The binder covered a largely helical surface of the ribosomal processing cysteine protease Prp from a Leptospiraceae bacterium, where leucines, valines and small residues lay among scattered polar side chains. The binder itself was a helical miniprotein of 66 residues.

Target sequence: MILIRVEANTAHRIVRMEAHGHALLADPGQDVVCAAVSTLVENLANSLEILLGKQPTTRRDTGLLTIQLEEADEQTDLLFASTLLGLRSIARQHPERVKIEQAYTE

Starting binder sequence: SSEEEMTPEEILEAAQVYVAIVQIALQKGAKTLEELLEILREDDVLRSKVDGNPGARKMIEEAFNS

The predicted pose of the binder on its target:
Amino acid sequence: MILIRVEANTAHRIVRMEAHGHALLADPGQDVVCAAVSTLVENLANSLEILLGKQPTTRRDTGLLTIQLEEADEQTDLLFASTLLGLRSIARQHPERVKIEQAYTE
Amino acid sequence: SSEEEMTPEEILEAAQVYVAIVQIALQKGAKTLEELLEILREDDVLRSKVDGNPGARKMIEEAFNS
């Protein structure tokens, strides 16, 4: 199962996305749902840097992909929202494979 | 029918198409989610790409229903 967790700051802007999955770096022929999730999340990291000029901190560990922002604005909100639209659609198609949770940082 | 339930491979292809069309819509100047979704539906080139991929279309349609 892949768990997507988003964390918002006190201004209700998303500043962190985590993707936890047993097979996020697995063989595409065996875990194409994980590959689809990785496609969306990696594009988010690239877009935050290349399109918006932000400096996201990205970590890629075994079964974990994280994106962290220090500063969020309306444009970063748009990128997270567009990414979450895609992730929610995958989760609806495969609820046994993908789940999305939201939390707040204090 | 086959379009209601996507295989894992169809989901991967849909995600790849979705990323590409969203990127183009952002480059066309979308500033809000509403503007982005409107561009994805109304631009002739992007609409053609969406119509050619039922999975990407489903991702976009679900956004309008949420």

At the start, binder helix 1 ran from target V32 and V33, past A36 and L40, to L78 and L79. Helix 2 met target L78, A81 and L85, and helix 4 met the stretch from L85 to Q93.

All structures and outcomes here were computed, with each verdict resting on a model's assessment of the interface and not on an experiment. Each step made one or more changes to the binder and was compared with the working design, the best found up to that point.

## Step 1: I11->V, K31->R, E62->D

With I11->V, K31->R and E62->D, the binder was predicted to bind more tightly, and all three were carried forward. In helix 1, the smaller V11 still packed against target I90 but no longer against Q93 and H94. Loop residue 31 stayed peripheral. In helix 4, D62 kept the hydrogen bond to target S89 and the packing on R92, added packing on S89, and lost the salt bridge to R92. These contacts did not readily explain the gain, and no single change could be credited.

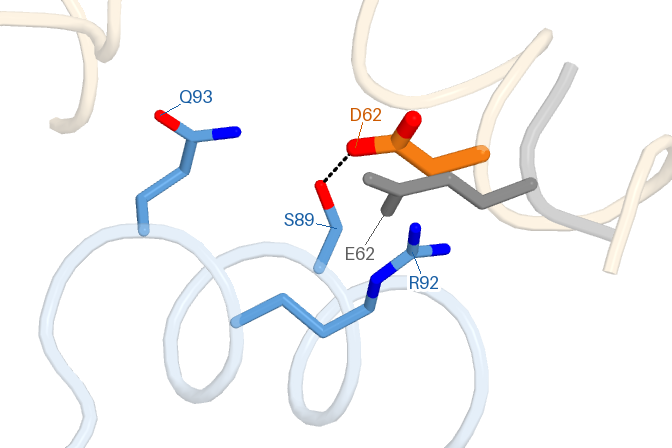
E62->D beside target S89, R92 and Q93, with the old side chain in gray, the new one in orange and the target's residues in blue. These views use one predicted model apiece and draw its polar contacts as dashes; the text follows the consensus of the predictions, so the two can differ.

## Step 2: P8->F

P8->F had a strongly negative predicted effect, and the model could no longer place the binder reliably. Binder P8, at the start of helix 1, had rested against target V32, V33 and H94. Proline is compact and suits the first turn of a helix, so phenylalanine may have spoiled both the fit and the local backbone shape.

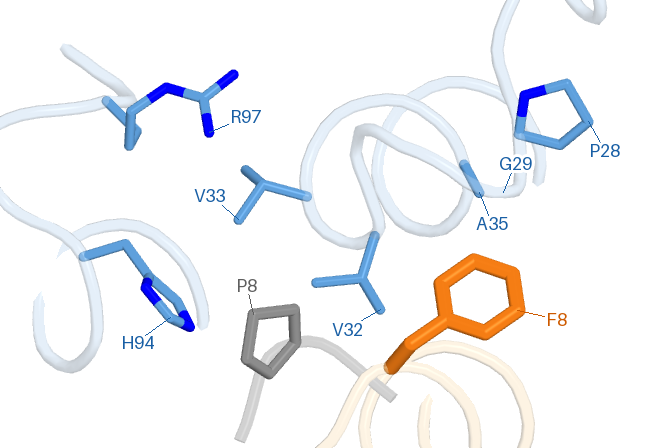
P8->F near target V32, V33 and H94.

## Step 3: E5->K, L26->E

The pair E5->K and L26->E was far inferior by the score and gave no dependable binding mode. Binder E5, in the N-terminal loop, had only grazed target Q93, whereas L26 in helix 1 had packed against target L78 and L79. Placing a carboxylate against those leucines was the likelier problem, although the changes were not separated.

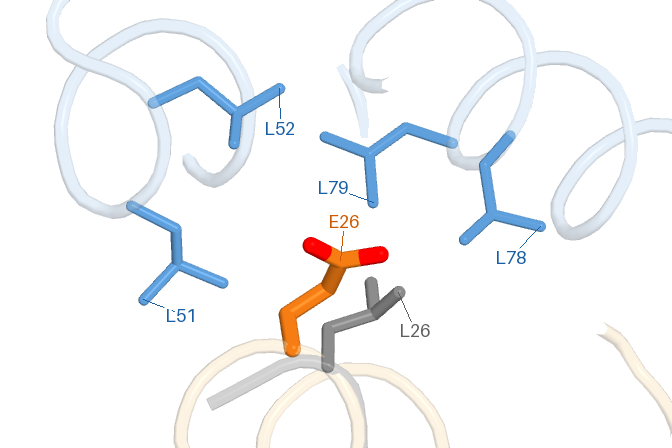
L26->E near target L51, L52, L78 and L79.

## Step 4: E5->N, Q27->Y

Predicted affinity was much lower with E5->N and Q27->Y, and the binder's position became uncertain. Both original residues had been marginal, binder E5 brushing target Q93 and binder Q27, in helix 1, brushing target L51. Such light contacts did not account for so large a loss.

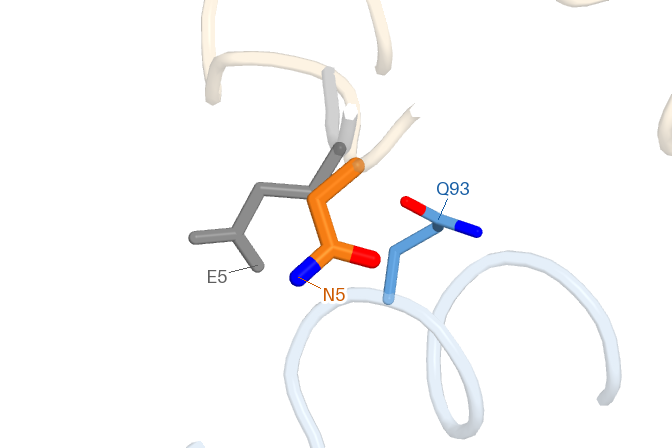
E5->N next to target Q93.

## Step 5: Q16->R, S66->Q

Q16->R and S66->Q were together predicted to stabilize the complex, and both entered the working design. Residue 16 in helix 1 made only slight contact with target T39 before and after. The binder's C-terminal residue 66 exchanged a faint contact with target R92 for an equally faint one with R88. The contacts offered no clear reason for the improvement.

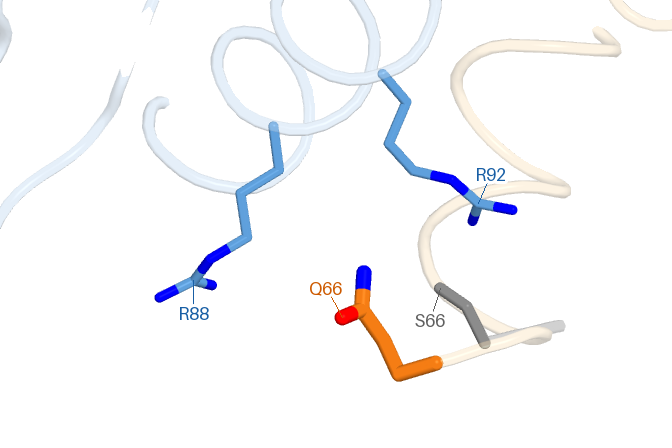
S66->Q with target R88 and R92.

## Step 6: E9->M, Q66->M

A binder carrying E9->M and Q66->M was predicted to bind much more weakly. In helix 1, M9 packed against target V32, which the glutamate had hardly reached. M66 skimmed target R92 instead of R88, and binder D62 lost its packing on R92. The added hydrophobic contact thus brought no net benefit, possibly because these rim positions were better served by polar side chains.

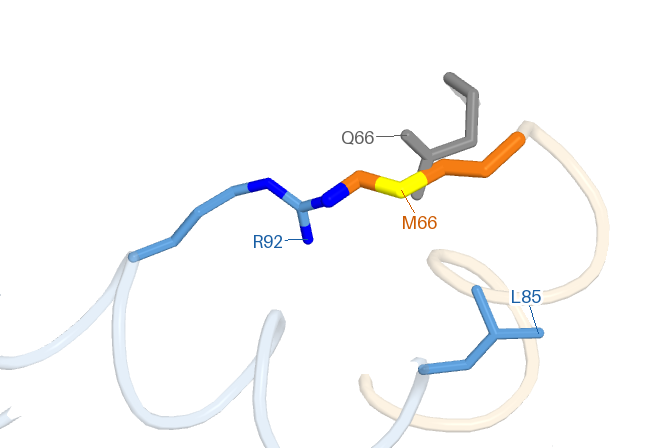
Q66->M near target L85 and R92, with the old binder laid onto the new pose.

## Step 7: L26->T, M59->W

L26->T with M59->W was predicted to destabilize the complex severely, leaving no credible docked arrangement. Binder L26 had reached target L51, L78 and L79, while M59 in helix 4 had lain over target G86, S89 and I90. Threonine may have been too short and polar for the leucine patch, or tryptophan too large for its site.

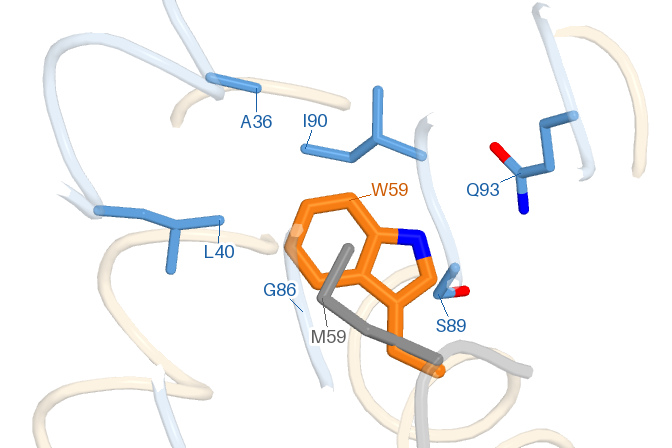
M59->W with target G86, S89 and I90 among the surrounding residues.

## Step 8: L26->M, L33->D, L36->Y

The predicted effect of L26->M, L33->D and L36->Y was strongly negative, and no reliable complex emerged. All three binder leucines had packed against target L78, with L26 also meeting L51 and L79, and L33 meeting L85. In helix 2, a charge at 33 and a bulky ring at 36 could each have disrupted this hydrophobic cluster, so little could be concluded about methionine at 26.

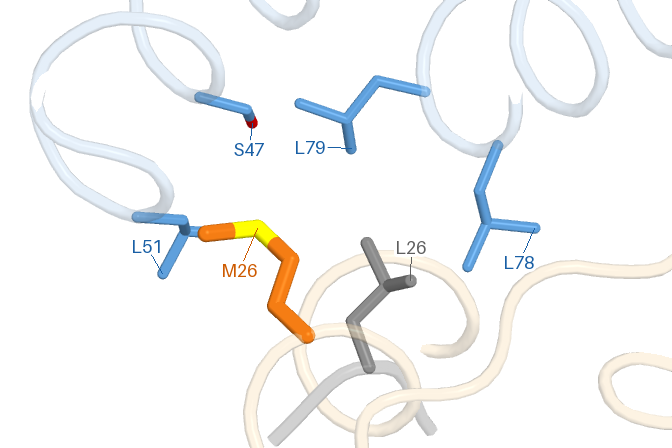
L26->M near target L51, L78 and L79, with the variant laid onto the earlier design's pose.

## Step 9: E4->L

E4->L alone made the design far inferior by the score. This residue of the binder's N-terminal loop formed a backbone hydrogen bond with target Q93 both before and after, so the contacts did not explain the result. Leucine may simply have been a poor substitute for a charged residue on a loop at the rim.

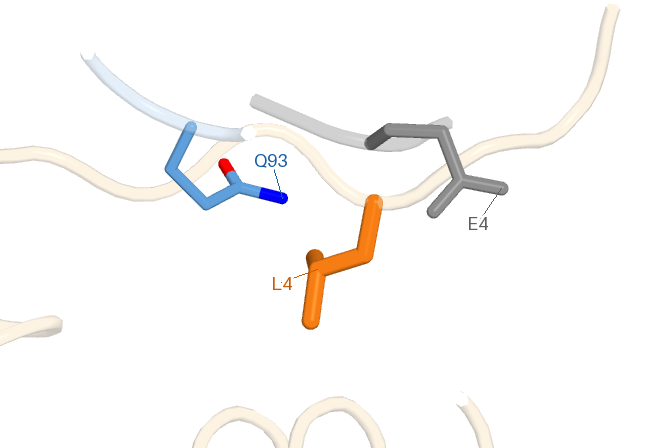
E4->L beside target Q93.

## Step 10: P8->A, L26->V

With P8->A and L26->V, predicted affinity was far lower. Binder P8 had packed on target G29, V32, V33 and H94, of which alanine retained only V32. V26 gave up firm packing on target L51, L78 and L79 for glancing contacts. Nearby, binder V22 gained packing on target S82, and binder Q23 and Q27 on L51, while Q23 lost its hydrogen bond to target S47. Shortening side chains at both ends of helix 1 probably cost more than this rearrangement recovered.

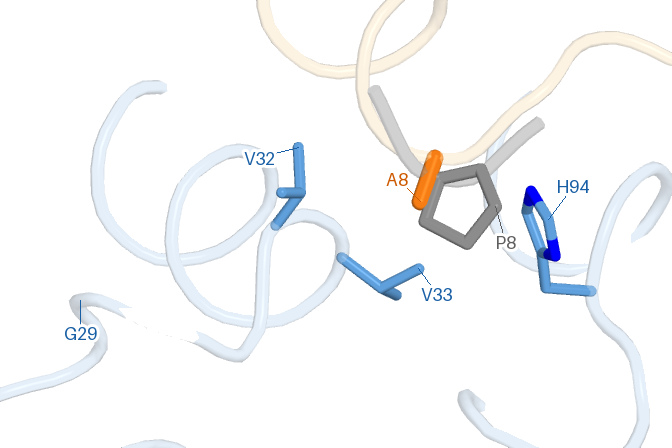
P8->A against target G29, V32, V33 and H94.

## Step 11: A15->I, V19->H

A15->I and V19->H yielded a design predicted to bind far more weakly, with no well-defined placement. In the middle of helix 1, binder A15 had packed against target A36, T39 and L40, and V19 against T39, L40 and N43. The helices seemed to approach too closely here for larger residues, though either change could have been responsible.

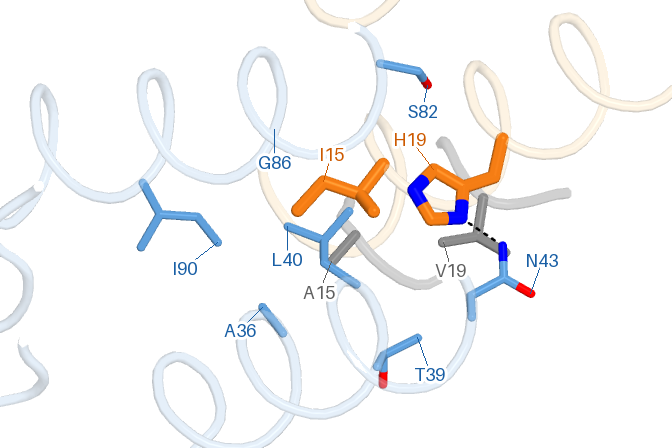
V19->H and A15->I facing target A36, T39, L40 and N43.

## Step 12: P8->A, Y18->E, L37->P

Combining P8->A, Y18->E and L37->P was predicted to destabilize the complex greatly, and the model found no convincing pose. Besides removing the proline at 8, the step replaced binder Y18 in helix 1, which had packed on target L40 and G86 and hydrogen-bonded to the backbone of S82. Glutamate lacked a ring for that packing and probably could not donate the bond. Binder L37 had no consistent target contact, but proline there could have broken helix 2.

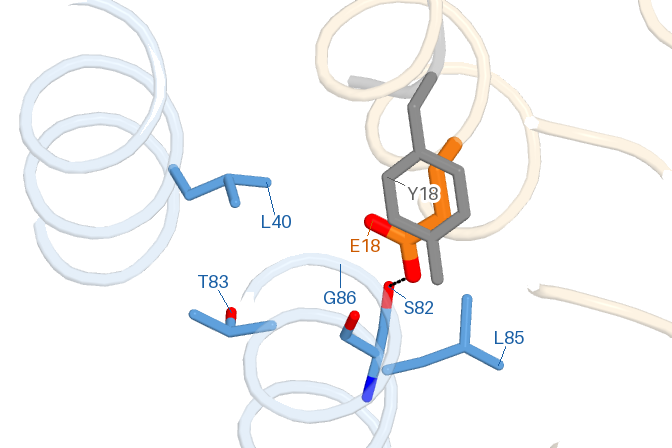
Y18->E near target L40, S82 and G86.

## Step 13: P8->R, L37->E, D62->K

P8->R, L37->E and D62->K had a large negative predicted effect, leaving the binding mode unresolved. Arginine put a long, charged chain where binder P8 had fitted against target V32 and V33. Binder D62 had hydrogen-bonded to target S89 and, in the working design's current model, formed a salt bridge with R92, which lysine would be expected to repel. Glutamate at 37, away from the target, may have disturbed the binder's own packing.

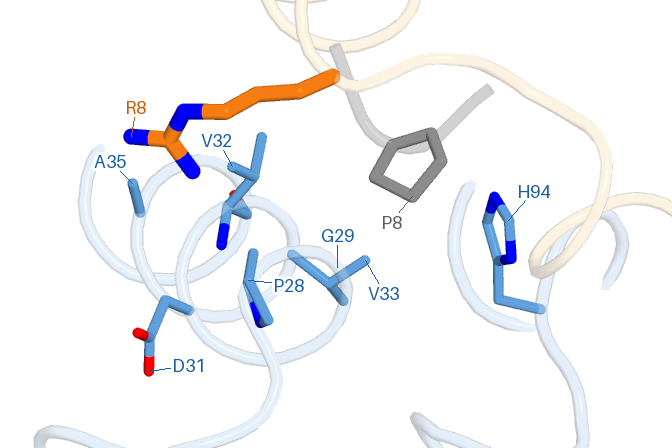
P8->R near target V32, V33 and H94, with the variant laid onto the earlier design's pose.

## Step 14: R16->M

R16->M left predicted affinity essentially unchanged, and the working design kept its arginine. Both side chains made only fleeting contact with target T39, suggesting that this helix 1 position did not need a positive charge.

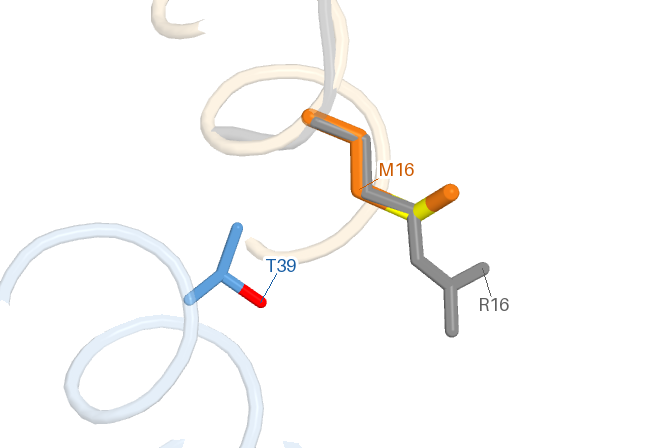
R16->M next to target T39.

## Step 15: M59->F

The M59->F variant was predicted to bind more tightly and became the working design. Binder F59 kept the packing on target G86, S89 and I90 and added a backbone hydrogen bond with S89. Binder V22 gained packing on target S82, as did binder Q23 and Q27 on target L51. Meanwhile, Q23 lost its hydrogen bond to target S47, and binder D62 lost its bond to S89 and its packing on R92. Because glycine has no side chain, target G86 plausibly left a shallow space that a single flat ring filled well.

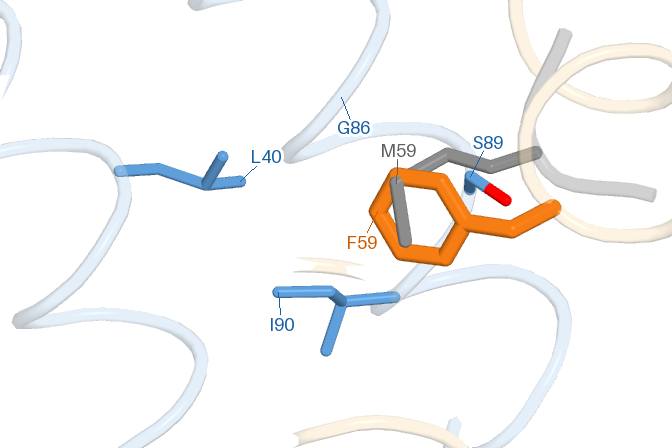
M59->F among target L40, G86, S89 and I90.

## Step 16: L33->I, F59->L

L33->I with F59->L was markedly inferior by the score. Binder I33 preserved the leucine's packing on target L78, A81, S82 and L85. Binder L59, however, packed only on target S89, losing G86, I90 and the backbone hydrogen bond. Binder V11, Q27 and D62 also lost packing on target Q93, L51 and S89, respectively. The pattern pointed to position 59, where leucine apparently lacked the reach of methionine or phenylalanine.

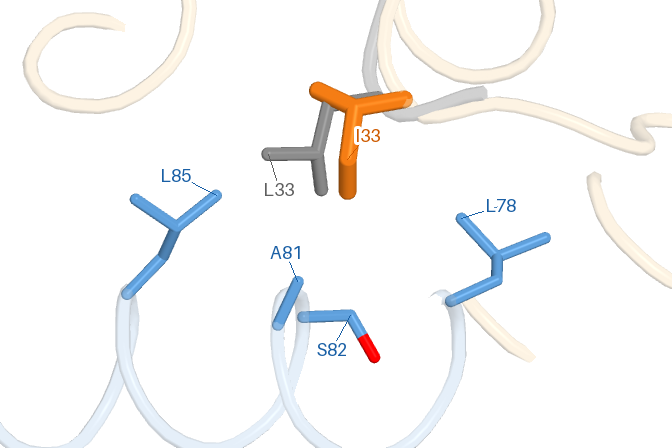
L33->I against target L78, A81, S82 and L85.

## Step 17: E5->P, Q27->R, L33->I

The predicted effect of E5->P, Q27->R and L33->I was positive, and all three were retained. Binder P5 remained barely in contact with target Q93, R27 still packed on target L51, and I33 kept target L78, S82 and L85 but not A81. Binder A15 gained packing on target T39, and binder A30 a backbone hydrogen bond with Q75. Binder D62 regained its hydrogen bond to target S89 while losing packing there and a bond to Q93. The gain could not be assigned to one change, but the tolerance of I33 supported blaming F59->L in step 16.

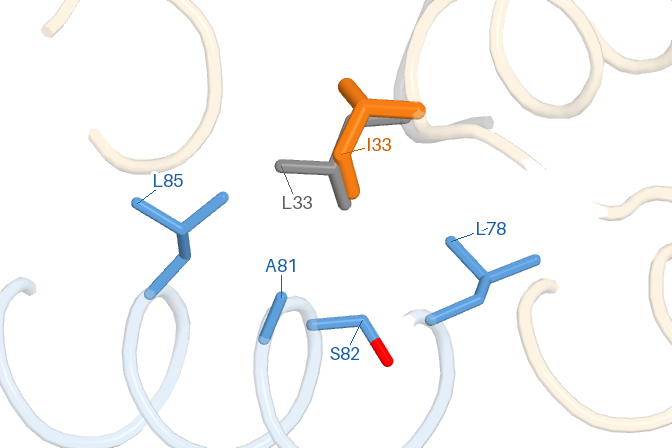
L33->I beside target L78, A81, S82 and L85.

## Step 18: P5->M, F59->S

After P5->M and F59->S, predicted affinity was much lower and the binder had no trustworthy position on the target. Binder P5 had scarcely contacted target Q93, whereas F59 had covered G86, S89 and I90. A small, polar serine would have left that surface bare, making it the more probable cause.

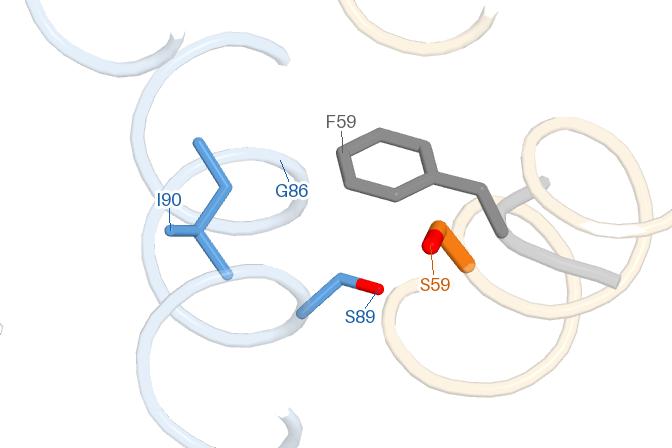
F59->S near target G86, S89 and I90, with the variant laid onto the earlier design's pose.

## Step 19: M6->L, Y18->H

M6->L and Y18->H were predicted to stabilize the complex, and both were adopted. In the N-terminal loop, binder L6 kept the backbone hydrogen bonds with target Q93 and H94 and the packing on Q93. Binder H18 kept the packing on target L40 and G86 and the hydrogen bond to the backbone of S82, although it and binder V22 no longer packed on S82. Like tyrosine and unlike glutamate, histidine offered both a ring and a hydrogen-bond donor. That could explain its being tolerated, but the contacts did not reveal the source of the gain.

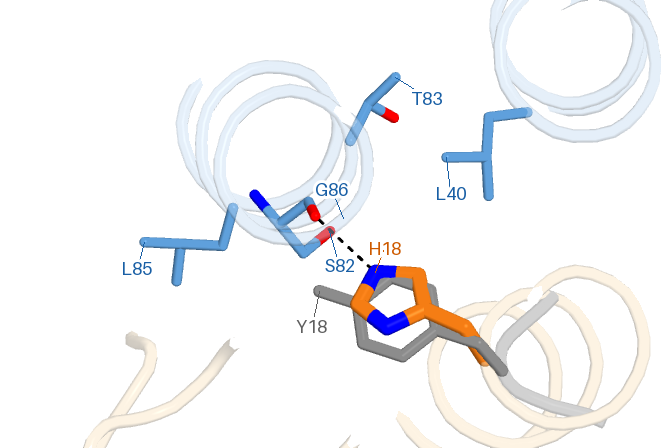
Y18->H with target L40, S82 and G86.

## What the predictions favored

The design from step 19 was the best overall. It was far superior to the starting binder by the score, and its interface was modelled with confidence.

Final binder sequence: SSEEPLTPEEVLEAARVHVAIVQIALRKGARTIEELLEILREDDVLRSKVDGNPGARKFIEDAFNQ

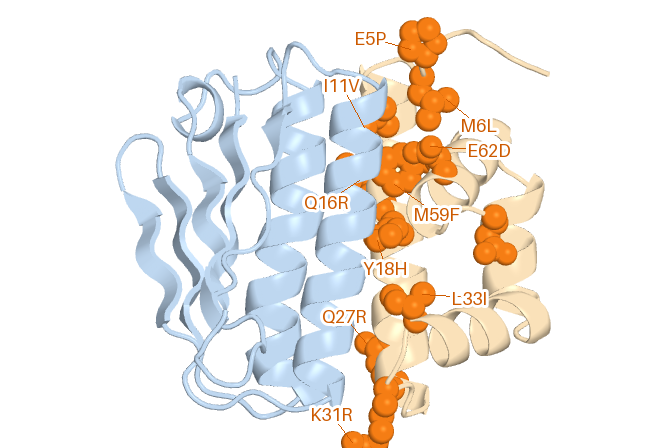
The whole final complex, with the target in pale blue, the binder in pale orange and the side chains that differ from the start as orange spheres.

The predictions favored a closely fitted hydrophobic face on binder helix 1. This meant proline at 8 against target V32, V33 and H94, aliphatic residues at 11 and 12 against target I90 and A36, and compact A15 and V19 along target T39 and L40. Position 18 suited a ring able to donate a hydrogen bond to the backbone of target S82. Binder L26, I33 and L36 clustered around target L78, with leucine or isoleucine acceptable at 33. Over target G86, S89 and I90, phenylalanine at 59 was the only change that improved the prediction when made alone.

Polar contacts bordered this core. In the final model, binder D62 formed a salt bridge with target R92 and binder R31 another with target E74, while binder Q23 hydrogen-bonded to target N43. Backbone hydrogen bonds tied binder L6 to target Q93 and H94.

The predictions argued against replacing binder P8 or L26, enlarging residues 15 and 19, putting charge into the leucine cluster, reversing the charge at 62, or using leucine, serine or tryptophan at 59. Most of these cautions were inferred from changes made in combination. Extra hydrophobicity at the binder's rim was also unrewarded, being neutral at 16 and strongly unfavorable in the predictions at 4 and at 9 and 66 together.